The target was chorismate mutase from bacteria.

Target sequence: MTVVCRGVRGATTVENDTREEILAATEELLELMIAANGLQADDVASVIFTTTPDLVSEYPALAARKLGWLDTALLCGHEMKVPHGLQKCIRILVYWNTAKSIKEIQHIYIKEAVTLRPDKAASAAGRGAGGVSPHSLSSSRNG

Starting minibinder sequence: SNDLIIRLFADLYIYIRKNNPSDEEIRKEYRKLYPEVMKLLEKSEGRELKPLSEKELEEMYQDILGRIRAYFASR

Computed backbone of the complex, before any changes:
């Protein structure tokens, strides 16, 4: 199998624009992405972090450094300010060198960011903070 | 299915990380989460999904817990 660069997507939300919440939510999300895919820092080409413009209290990339990704190329920015877009959202895009197929990549959407998945099935009532999101099913690979 | 495993993995990982629970508490949480995640996946697919047997549920539990523990050991 040939090693290629694959993207791994993740998203989460915070309740308040604070340094502590941004770092904790980013670390949580990144840890899940690492554990689900088996990411090793040496295999990661780069990581892009975005926040919605309402999150300005800290660079989410510091969470990756706290996890020991000290040599990884990291970039932080704001995502487009779309009026109907999800608020208080943190996104991570990992560029990963792997032999895995695009179907084998595990994308992680948690908390209120579950609405960002392609299936969009409204999981009405009861999904509260930290709730499980319906990711693309095993039959759907690029969710 | 892979989506079922990953969703349960994420929720169980978060639970373990936050609560430092006993093995019994982890199993109880897993059994609580399973029907909730199945319902979400059924809505996402727009159809009913076949429930796992007790054997399949136990095998999936061990797979998920093994992945979580392997990750913690590798840190």
């Amino acid at each position: 199998m040939t090693v290629v660069c694959r993207g791994v997507r993740g998203a989460t939300t915070v309740e308040n624009d604070t340094r502590e919440e941004i770092l904790a939510a980013t670390e949580e999300l990144l840890e899940l992405m690492i554990a689900a895919n088996g990411l090793q820092a040496d295999d990661v080409a780069s990581v892009i972090f975005t926040t919605t413009p309402d999150l300005v209290s800290e660079y989410p990339a510091l969470a990756a450094r706290k996890l020991g990704w000290l040599d990884t190329a990291l970039l932080c920015g704001h995502e487009m300010k779309v009026p109907h877009g999800l608020q208080k959202c943190i996104r991570i895009l990992v560029y990963w060198n792997t032999a895995k197929s695009i179907k084998e990549i595990q994308h992680i959407y948690i908390k209120e960011a579950v609405t960002l998945r392609p299936d969009k099935a409204a999981s009405a009532a009861g999904r509260g903070a930290g709730g499980v999101s319906p990711h693309s099913l095993s039959s759907s690979r690029n969710g | 299915s892979n989506d079922l495993i990953i969703r349960l993995f994420a929720d169980l990982y978060i639970y373990i990380r936050k609560n430092n629970p006993s093995d019994e508490e982890i199993r109880k949480e897993y059994r609580k989460l399973y029907p909730e995640v199945m319902k979400l996946l059924e809505k996402s697919e727009g159809r009913e999904l076949k429930p796992l047997s007790e054997k399949e549920l136990e095998e999936m539990y061990q797979d998920i817990l093994g992945r979580i523990r392997a990750y913690f050991a590798s840190r």

All structures and binding outcomes here were predicted from modeled complexes of target and binder, and none was measured.

## Mutant 1: Tyr71 to Glu

Editing binder Tyr71 to Glu was a predicted loss for binding. The tyrosine, in helix 3, had rested against target Ile34 and Ala35, whereas the mutant could not be placed reliably. A short, charged side chain probably suited this nonpolar patch poorly. The starting design was retained.

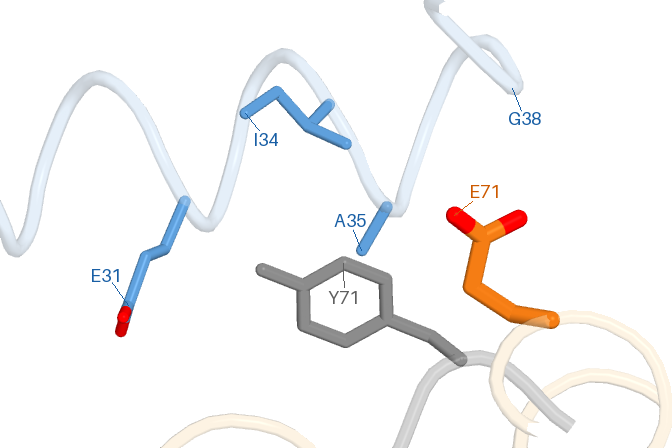
Tyr71 to Glu, with the old side chain gray, the new one orange, and target Glu31, Ile34 and Ala35 blue. Dashes in these pictures mark polar contacts in a single prediction; the text goes by what most predictions agree on, which may be fewer bonds.

## Mutant 2: Arg7 to Gln

Owing to the edit of binder Arg7 to Gln, the modeled complex strengthened. The arginine, in helix 1, had lacked a steady partner, but glutamine hydrogen-bonded to target Arg117 and the backbone of Tyr109. The binder also shifted, bringing its Ile14 against target Ile110. A neutral amide plausibly sat better near Arg117 than another positive charge. The edit was kept.

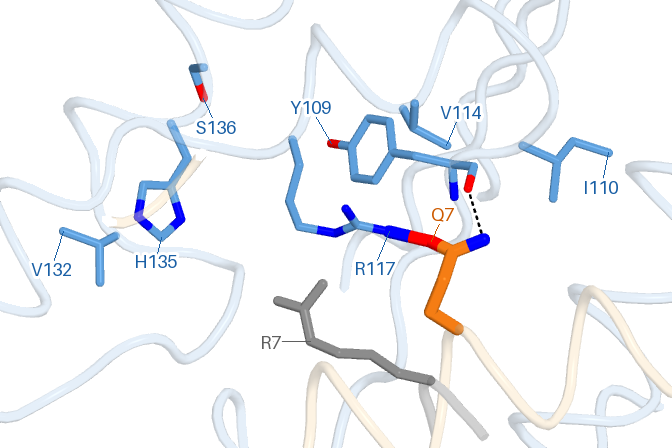
Arg7 to Gln, with target Tyr109, Ile110 and Arg117.

## Mutant 3: Phe9 to Val

The Phe9 to Val mutant showed far poorer predicted binding. The ring had extended from binder helix 1 onto target Ala35 and Ala36; with valine, no dependable binding position emerged. Valine is also hydrophobic but was probably too short to cover this surface. Phe9 stayed.

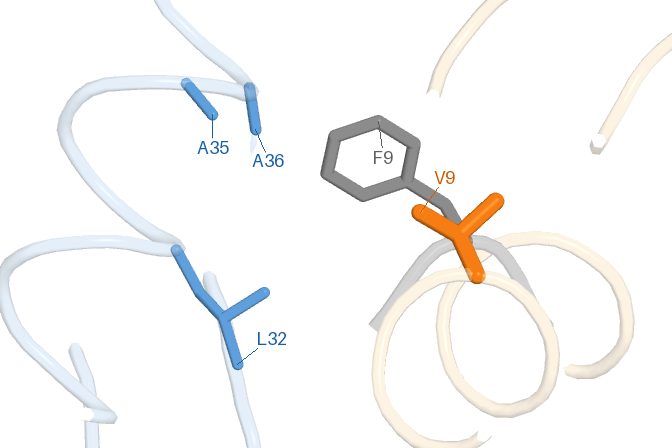
Phe9 to Val, with target Leu32, Ala35 and Ala36.

## Mutant 4: Glu45 to Arg

Here Glu45 to Arg, in binder helix 2, was examined, and predicted binding was essentially unaffected. Glutamate had only grazed target Lys120, while arginine formed a salt bridge with target Asp119. As the binder moved, its Asp3 met target Arg117 and its Ile14 left target Ile110. These gains and losses may have canceled, and the edit was set aside.

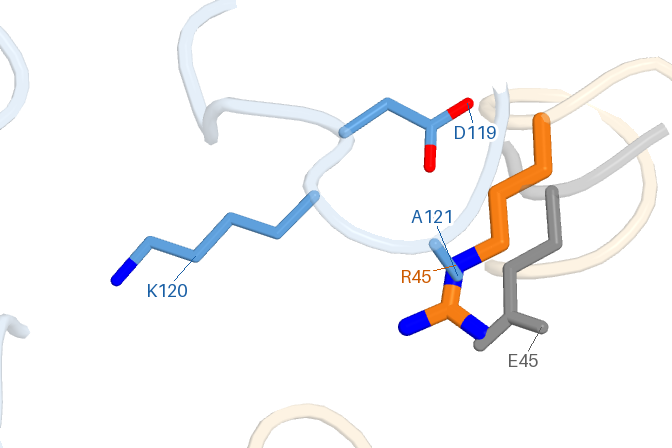
Glu45 to Arg, with target Asp119, Lys120 and Ala121.

## Mutant 5: Ile5 to Phe

With Ile5 changed to Phe, the binder was predicted to bind more tightly than the best design so far. Isoleucine had made no lasting contact from helix 1, but the larger ring reached target Gln106. In the adjusted complex, binder Phe9 gained target Leu32 and binder Arg67 gained target Ala36, although binder Ile14 lost target Leu32 and Ile110. The added reach probably helped, and Phe5 was carried forward.

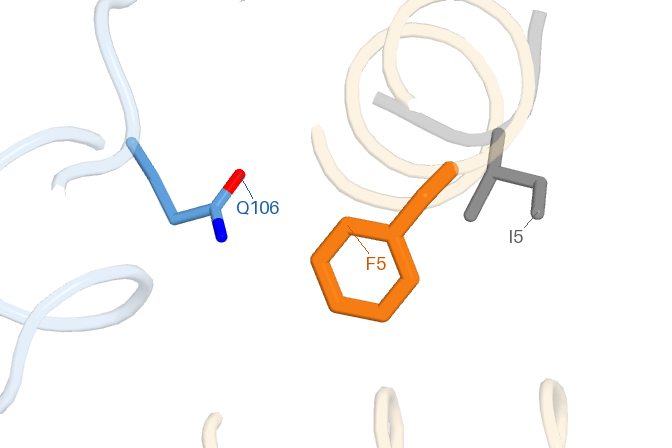
Ile5 to Phe, with target Gln106.

## Mutant 6: Asp3 to Asn, Phe9 to Thr, Leu40 to Tyr

Asp3 to Asn, Phe9 to Thr and Leu40 to Tyr, when placed in the best design so far, shifted predicted binding very unfavorably. Binder Asp3 had formed a salt bridge with target Arg117, and binder Phe9 had covered target Leu32, Ala35 and Ala36; binder Leu40 had no regular partner. The mutant's placement was uncertain. Losing Phe9 was a likely cause, given mutant 3, but the effects could not be separated. All three edits were dropped.

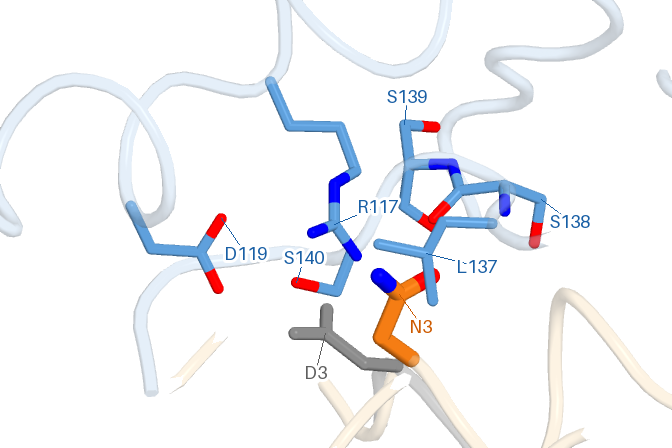
Asp3 to Asn, laid onto the earlier design's pose, with target Arg117 and Asp119.

## Mutant 7: Tyr13 to Phe

Binder Tyr13 to Phe amounted to a predicted gain for binding. Removing the hydroxyl cost a hydrogen bond to target Glu31, but this helix 1 ring still lay against Glu31 and Leu32 and now reached Ala35. The binder resettled so that its Tyr71 hydrogen-bonded to Glu31 and its Arg17 pressed against the same residue, perhaps compensating for the lost bond. Phe13 was kept.

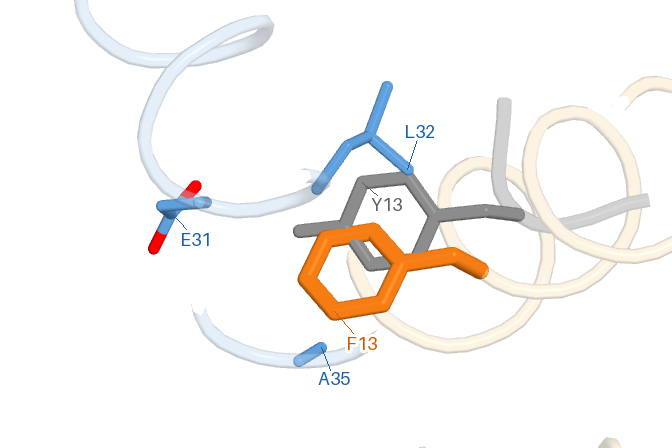
Tyr13 to Phe, with target Glu31, Leu32 and Ala35.

## Mutant 8: Tyr71 to Lys

Owing to the edit of binder Tyr71 to Lys, the modeled complex weakened greatly. Tyrosine had spanned target Glu31, Ile34 and Ala35, whereas lysine touched only Ala35 and formed no salt bridge with Glu31. The binder also moved, separating its Ile6 from target Ile108 and its Arg67 from target Ala36. A flexible chain apparently could not replace the broad ring, so Tyr71 remained.

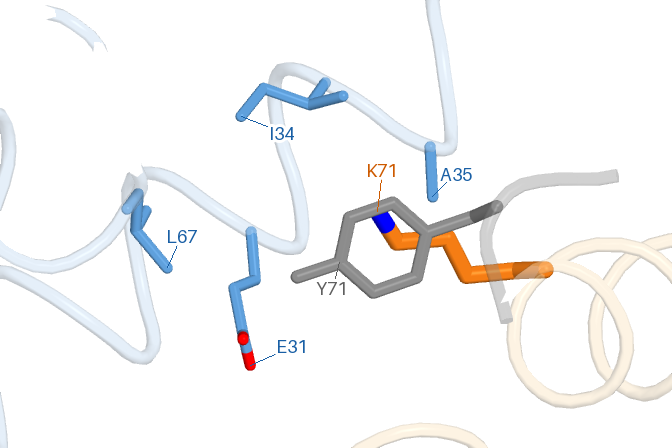
Tyr71 to Lys, with target Glu31, Ile34 and Ala35.

## Mutant 9: Ile6 to Ala

The Ile6 to Ala mutant showed better predicted binding. Isoleucine, in binder helix 1, had leaned on target Gln106 and Ile108, while alanine merely brushed that loop. Binder Asn2, however, gained a hydrogen bond to the backbone of target Lys103, and binder Gln7 regained one to target Arg117. Removing a branched side chain may have let the helix settle more favorably. The edit was adopted.

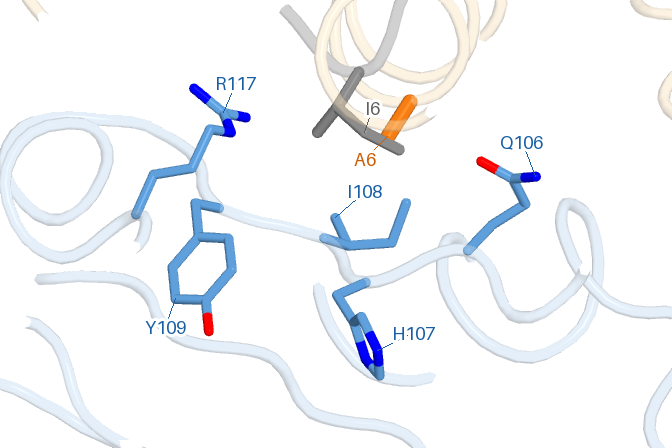
Ile6 to Ala, with target Gln106, His107 and Ile108.

## Mutant 10: Ala10 to Phe

Here Ala10 to Phe, in binder helix 1, was examined, and predicted binding was sharply diminished. Alanine had sat against target Leu32, and phenylalanine reached Ile110 as well. The binder was displaced, however: its Asp3 approached the like charge of target Asp119, and its Gln7 traded a hydrogen bond with target Arg117 for one with the Tyr109 backbone. The ring was probably too bulky, and Ala10 stayed.

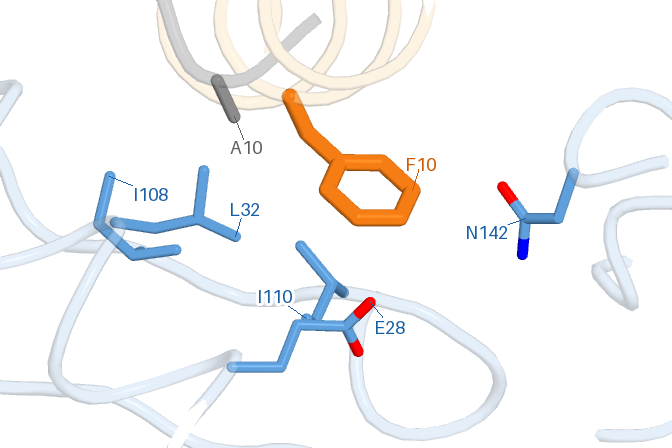
Ala10 to Phe, with target Leu32, Ile108 and Ile110.

## Mutant 11: Lys43 to Leu, Arg67 to Met, Tyr71 to His

Lys43 to Leu, Arg67 to Met and Tyr71 to His together gave a binder predicted to be looser than the best design so far. Binder position 43 had no steady contact either way. Met67 lay against target Ala36 but lost arginine's hydrogen bond to its backbone. Binder His71 still hydrogen-bonded to target Glu31 and touched Ala35, but missed Ile34. Either loss could have mattered, and none of the edits was kept.

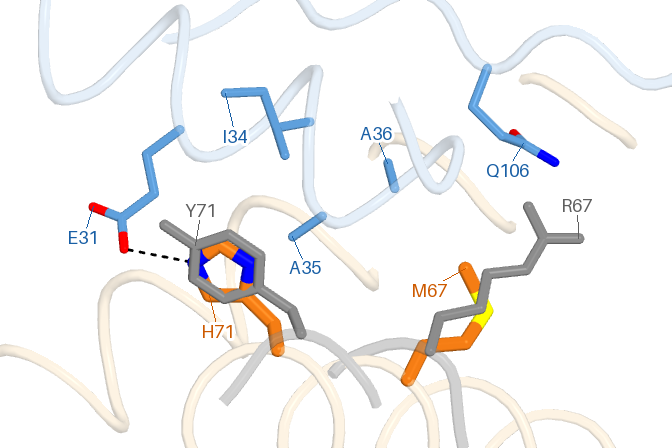
Tyr71 to His and Arg67 to Met, with target Glu31, Ile34, Ala35 and Ala36.

## Mutant 12: Ala6 to Gln, Arg17 to Lys, Ser44 to Leu

Ala6 to Gln, Arg17 to Lys and Ser44 to Leu, when placed in the best design so far, shifted predicted binding favorably. Where alanine had scarcely touched, binder Gln6 fitted against target Gln106 and His107 and hydrogen-bonded to Gln106 and Arg117. Binder Lys17 preserved the salt bridge to target Glu31, and binder Leu44, unlike serine, reached target Thr115. Both polar and nonpolar additions may have contributed, so no single edit could be credited. All three were carried forward.

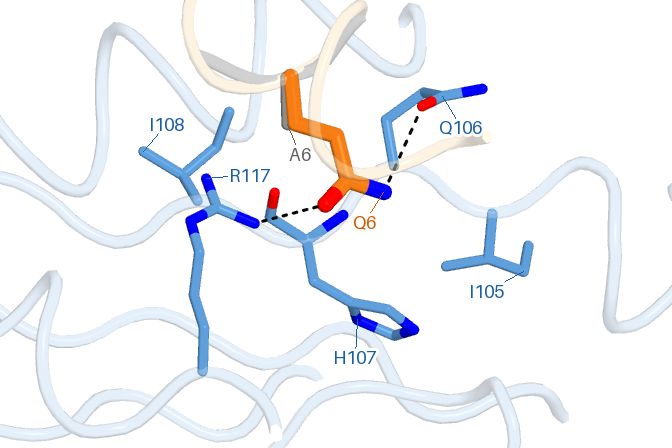
Ala6 to Gln, with target Gln106, His107 and Arg117.

## Mutant 13: Ser1 to Glu

Binder Ser1 to Glu made little difference to predicted binding. Neither residue engaged the target consistently from the tip of the chain, so the new charge presumably had little to act on. Ser1 was retained.

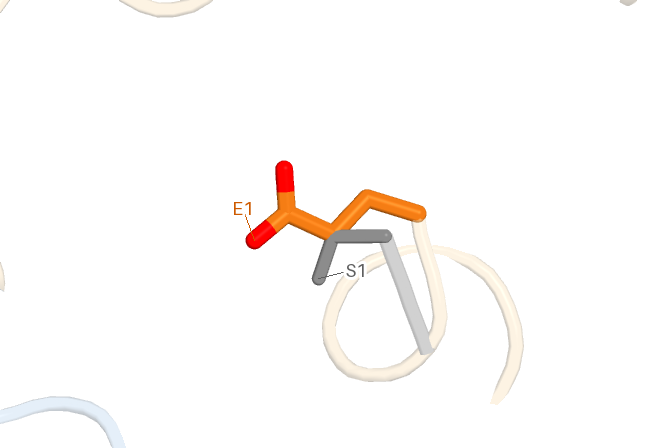
Ser1 to Glu, with the old binder laid onto the new pose and no target residue near enough to draw.

## Mutant 14: Ala10 to Leu

Owing to the edit of binder Ala10 to Leu, the modeled complex became much weaker. Like phenylalanine, leucine added target Ile110 to the Leu32 contact and moved the binder. Binder Asn2 lost its hydrogen bond to target Lys103, and binder Gln6 lost its packing against target Gln106 and His107, despite a new hydrogen bond to the His107 backbone. Bulk again seemed to unseat helix 1, and the edit was rejected.

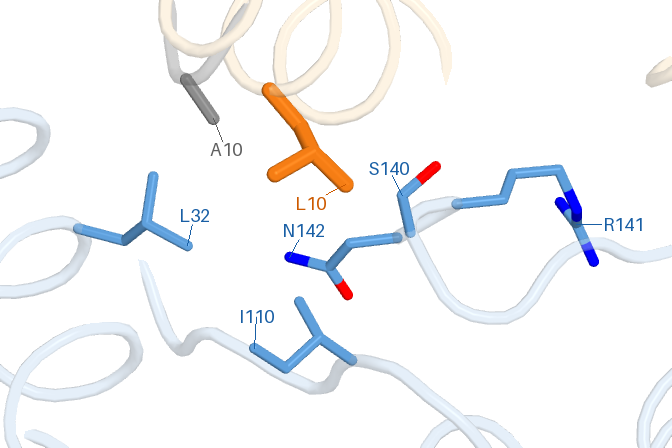
Ala10 to Leu, with target Leu32 and Ile110.

## Mutant 15: Phe5 to Trp

The Phe5 to Trp mutant showed roughly unchanged predicted binding. Tryptophan kept the contact with target Gln106 and added Ala36, while binder Glu45 came near the like charge of target Asp119. Repulsion may have offset the added contact, or the smaller ring may have sufficed. Phe5 stayed.

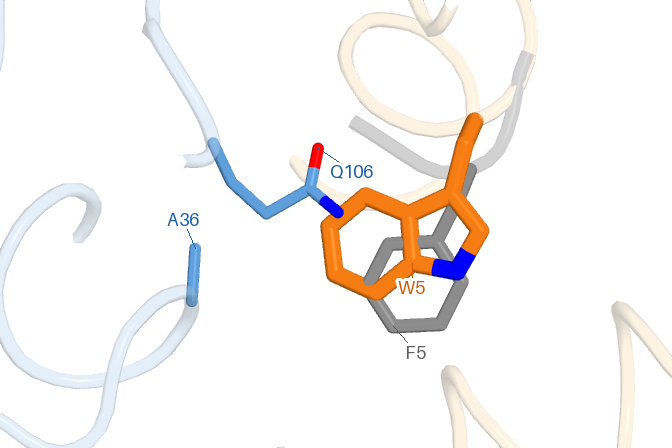
Phe5 to Trp, with target Ala36 and Gln106.

## Mutant 16: Ala10 to Ser, Phe13 to Glu, Leu40 to Ile

Here binder Ala10 to Ser, Phe13 to Glu and Leu40 to Ile were examined together, and predicted binding was severely diminished. Ala10 and Phe13 had both covered target Leu32, with Phe13 also against target Glu31 and Ala35; binder Leu40 had made no stable contact. The mutant yielded no trustworthy arrangement. Polar groups over Leu32, including a negative charge beside Glu31, offered a plausible explanation, though no edit was isolated. The set was discarded.

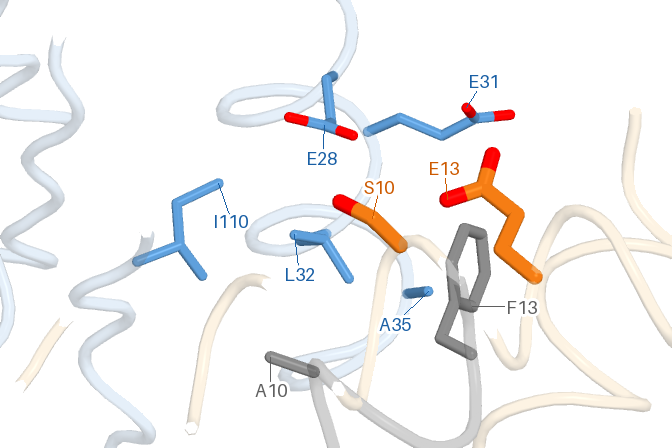
Phe13 to Glu and Ala10 to Ser, laid onto the earlier design's pose, with target Glu31, Leu32 and Ala35.

## Mutant 17: Tyr71 to Leu

With Tyr71 changed to Leu, the binder was predicted to bind far more loosely than the best design so far. Leucine still touched target Ala35 but lost Ile34 and the hydrogen bond to Glu31, while binder Arg67 gained packing against target Ala36. Hydrophobicity alone seemed insufficient without tyrosine's reach and hydroxyl. Tyr71 was retained.

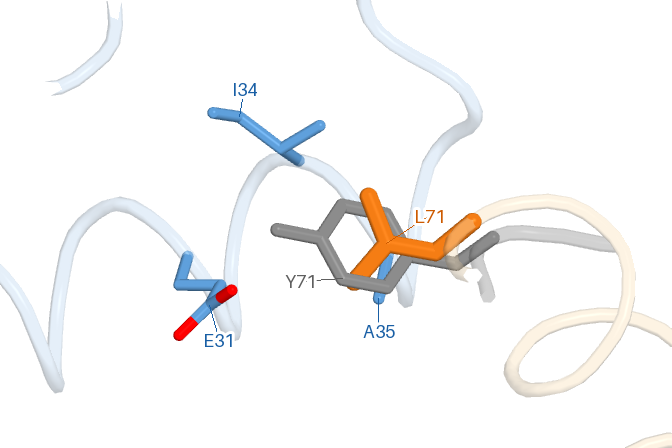
Tyr71 to Leu, with target Glu31, Ile34 and Ala35.

## What the target favored

The best design overall was mutant 12, predicted to bind far better than the start. It differed from the start by Ile5 to Phe, Ile6 to Gln, Arg7 to Gln, Tyr13 to Phe, Arg17 to Lys and Ser44 to Leu.

Final sequence: SNDLFQQLFADLFIYIKKNNPSDEEIRKEYRKLYPEVMKLLEKLEGRELKPLSEKELEEMYQDILGRIRAYFASR

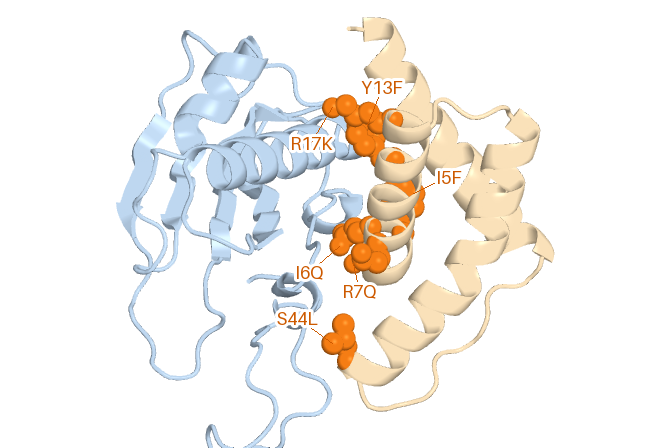
The final complex, with the target pale blue, the binder pale orange and side chains that differ from the start as orange spheres.

The predictions favored aromatic rings over the target helix from Glu31 to Ala36: Phe at binder positions 9 and 13, and Tyr at 71. Beside them, binder position 10 did best as a small alanine against target Leu32. Polar contacts bordered this core, with binder Lys17 and Tyr71 engaging target Glu31, and binder Arg67 the backbone of target Ala36.

Toward the target's loops, the predictions favored an aromatic ring at binder position 5 and glutamine at 7, although Gln7 had no steady contact in the final complex. Binder Gln6 and Leu44 were supported only as a group with Lys17, and binder Asp3 supplied a salt bridge to target Arg117.

The edits to avoid were those that enlarged binder position 10 or replaced the rings at 9, 13 or 71 with smaller or charged side chains, though the evidence at 13 came only from a combined mutant. An added contact did not by itself ensure better predicted binding; it had to be weighed against what changed elsewhere in the interface.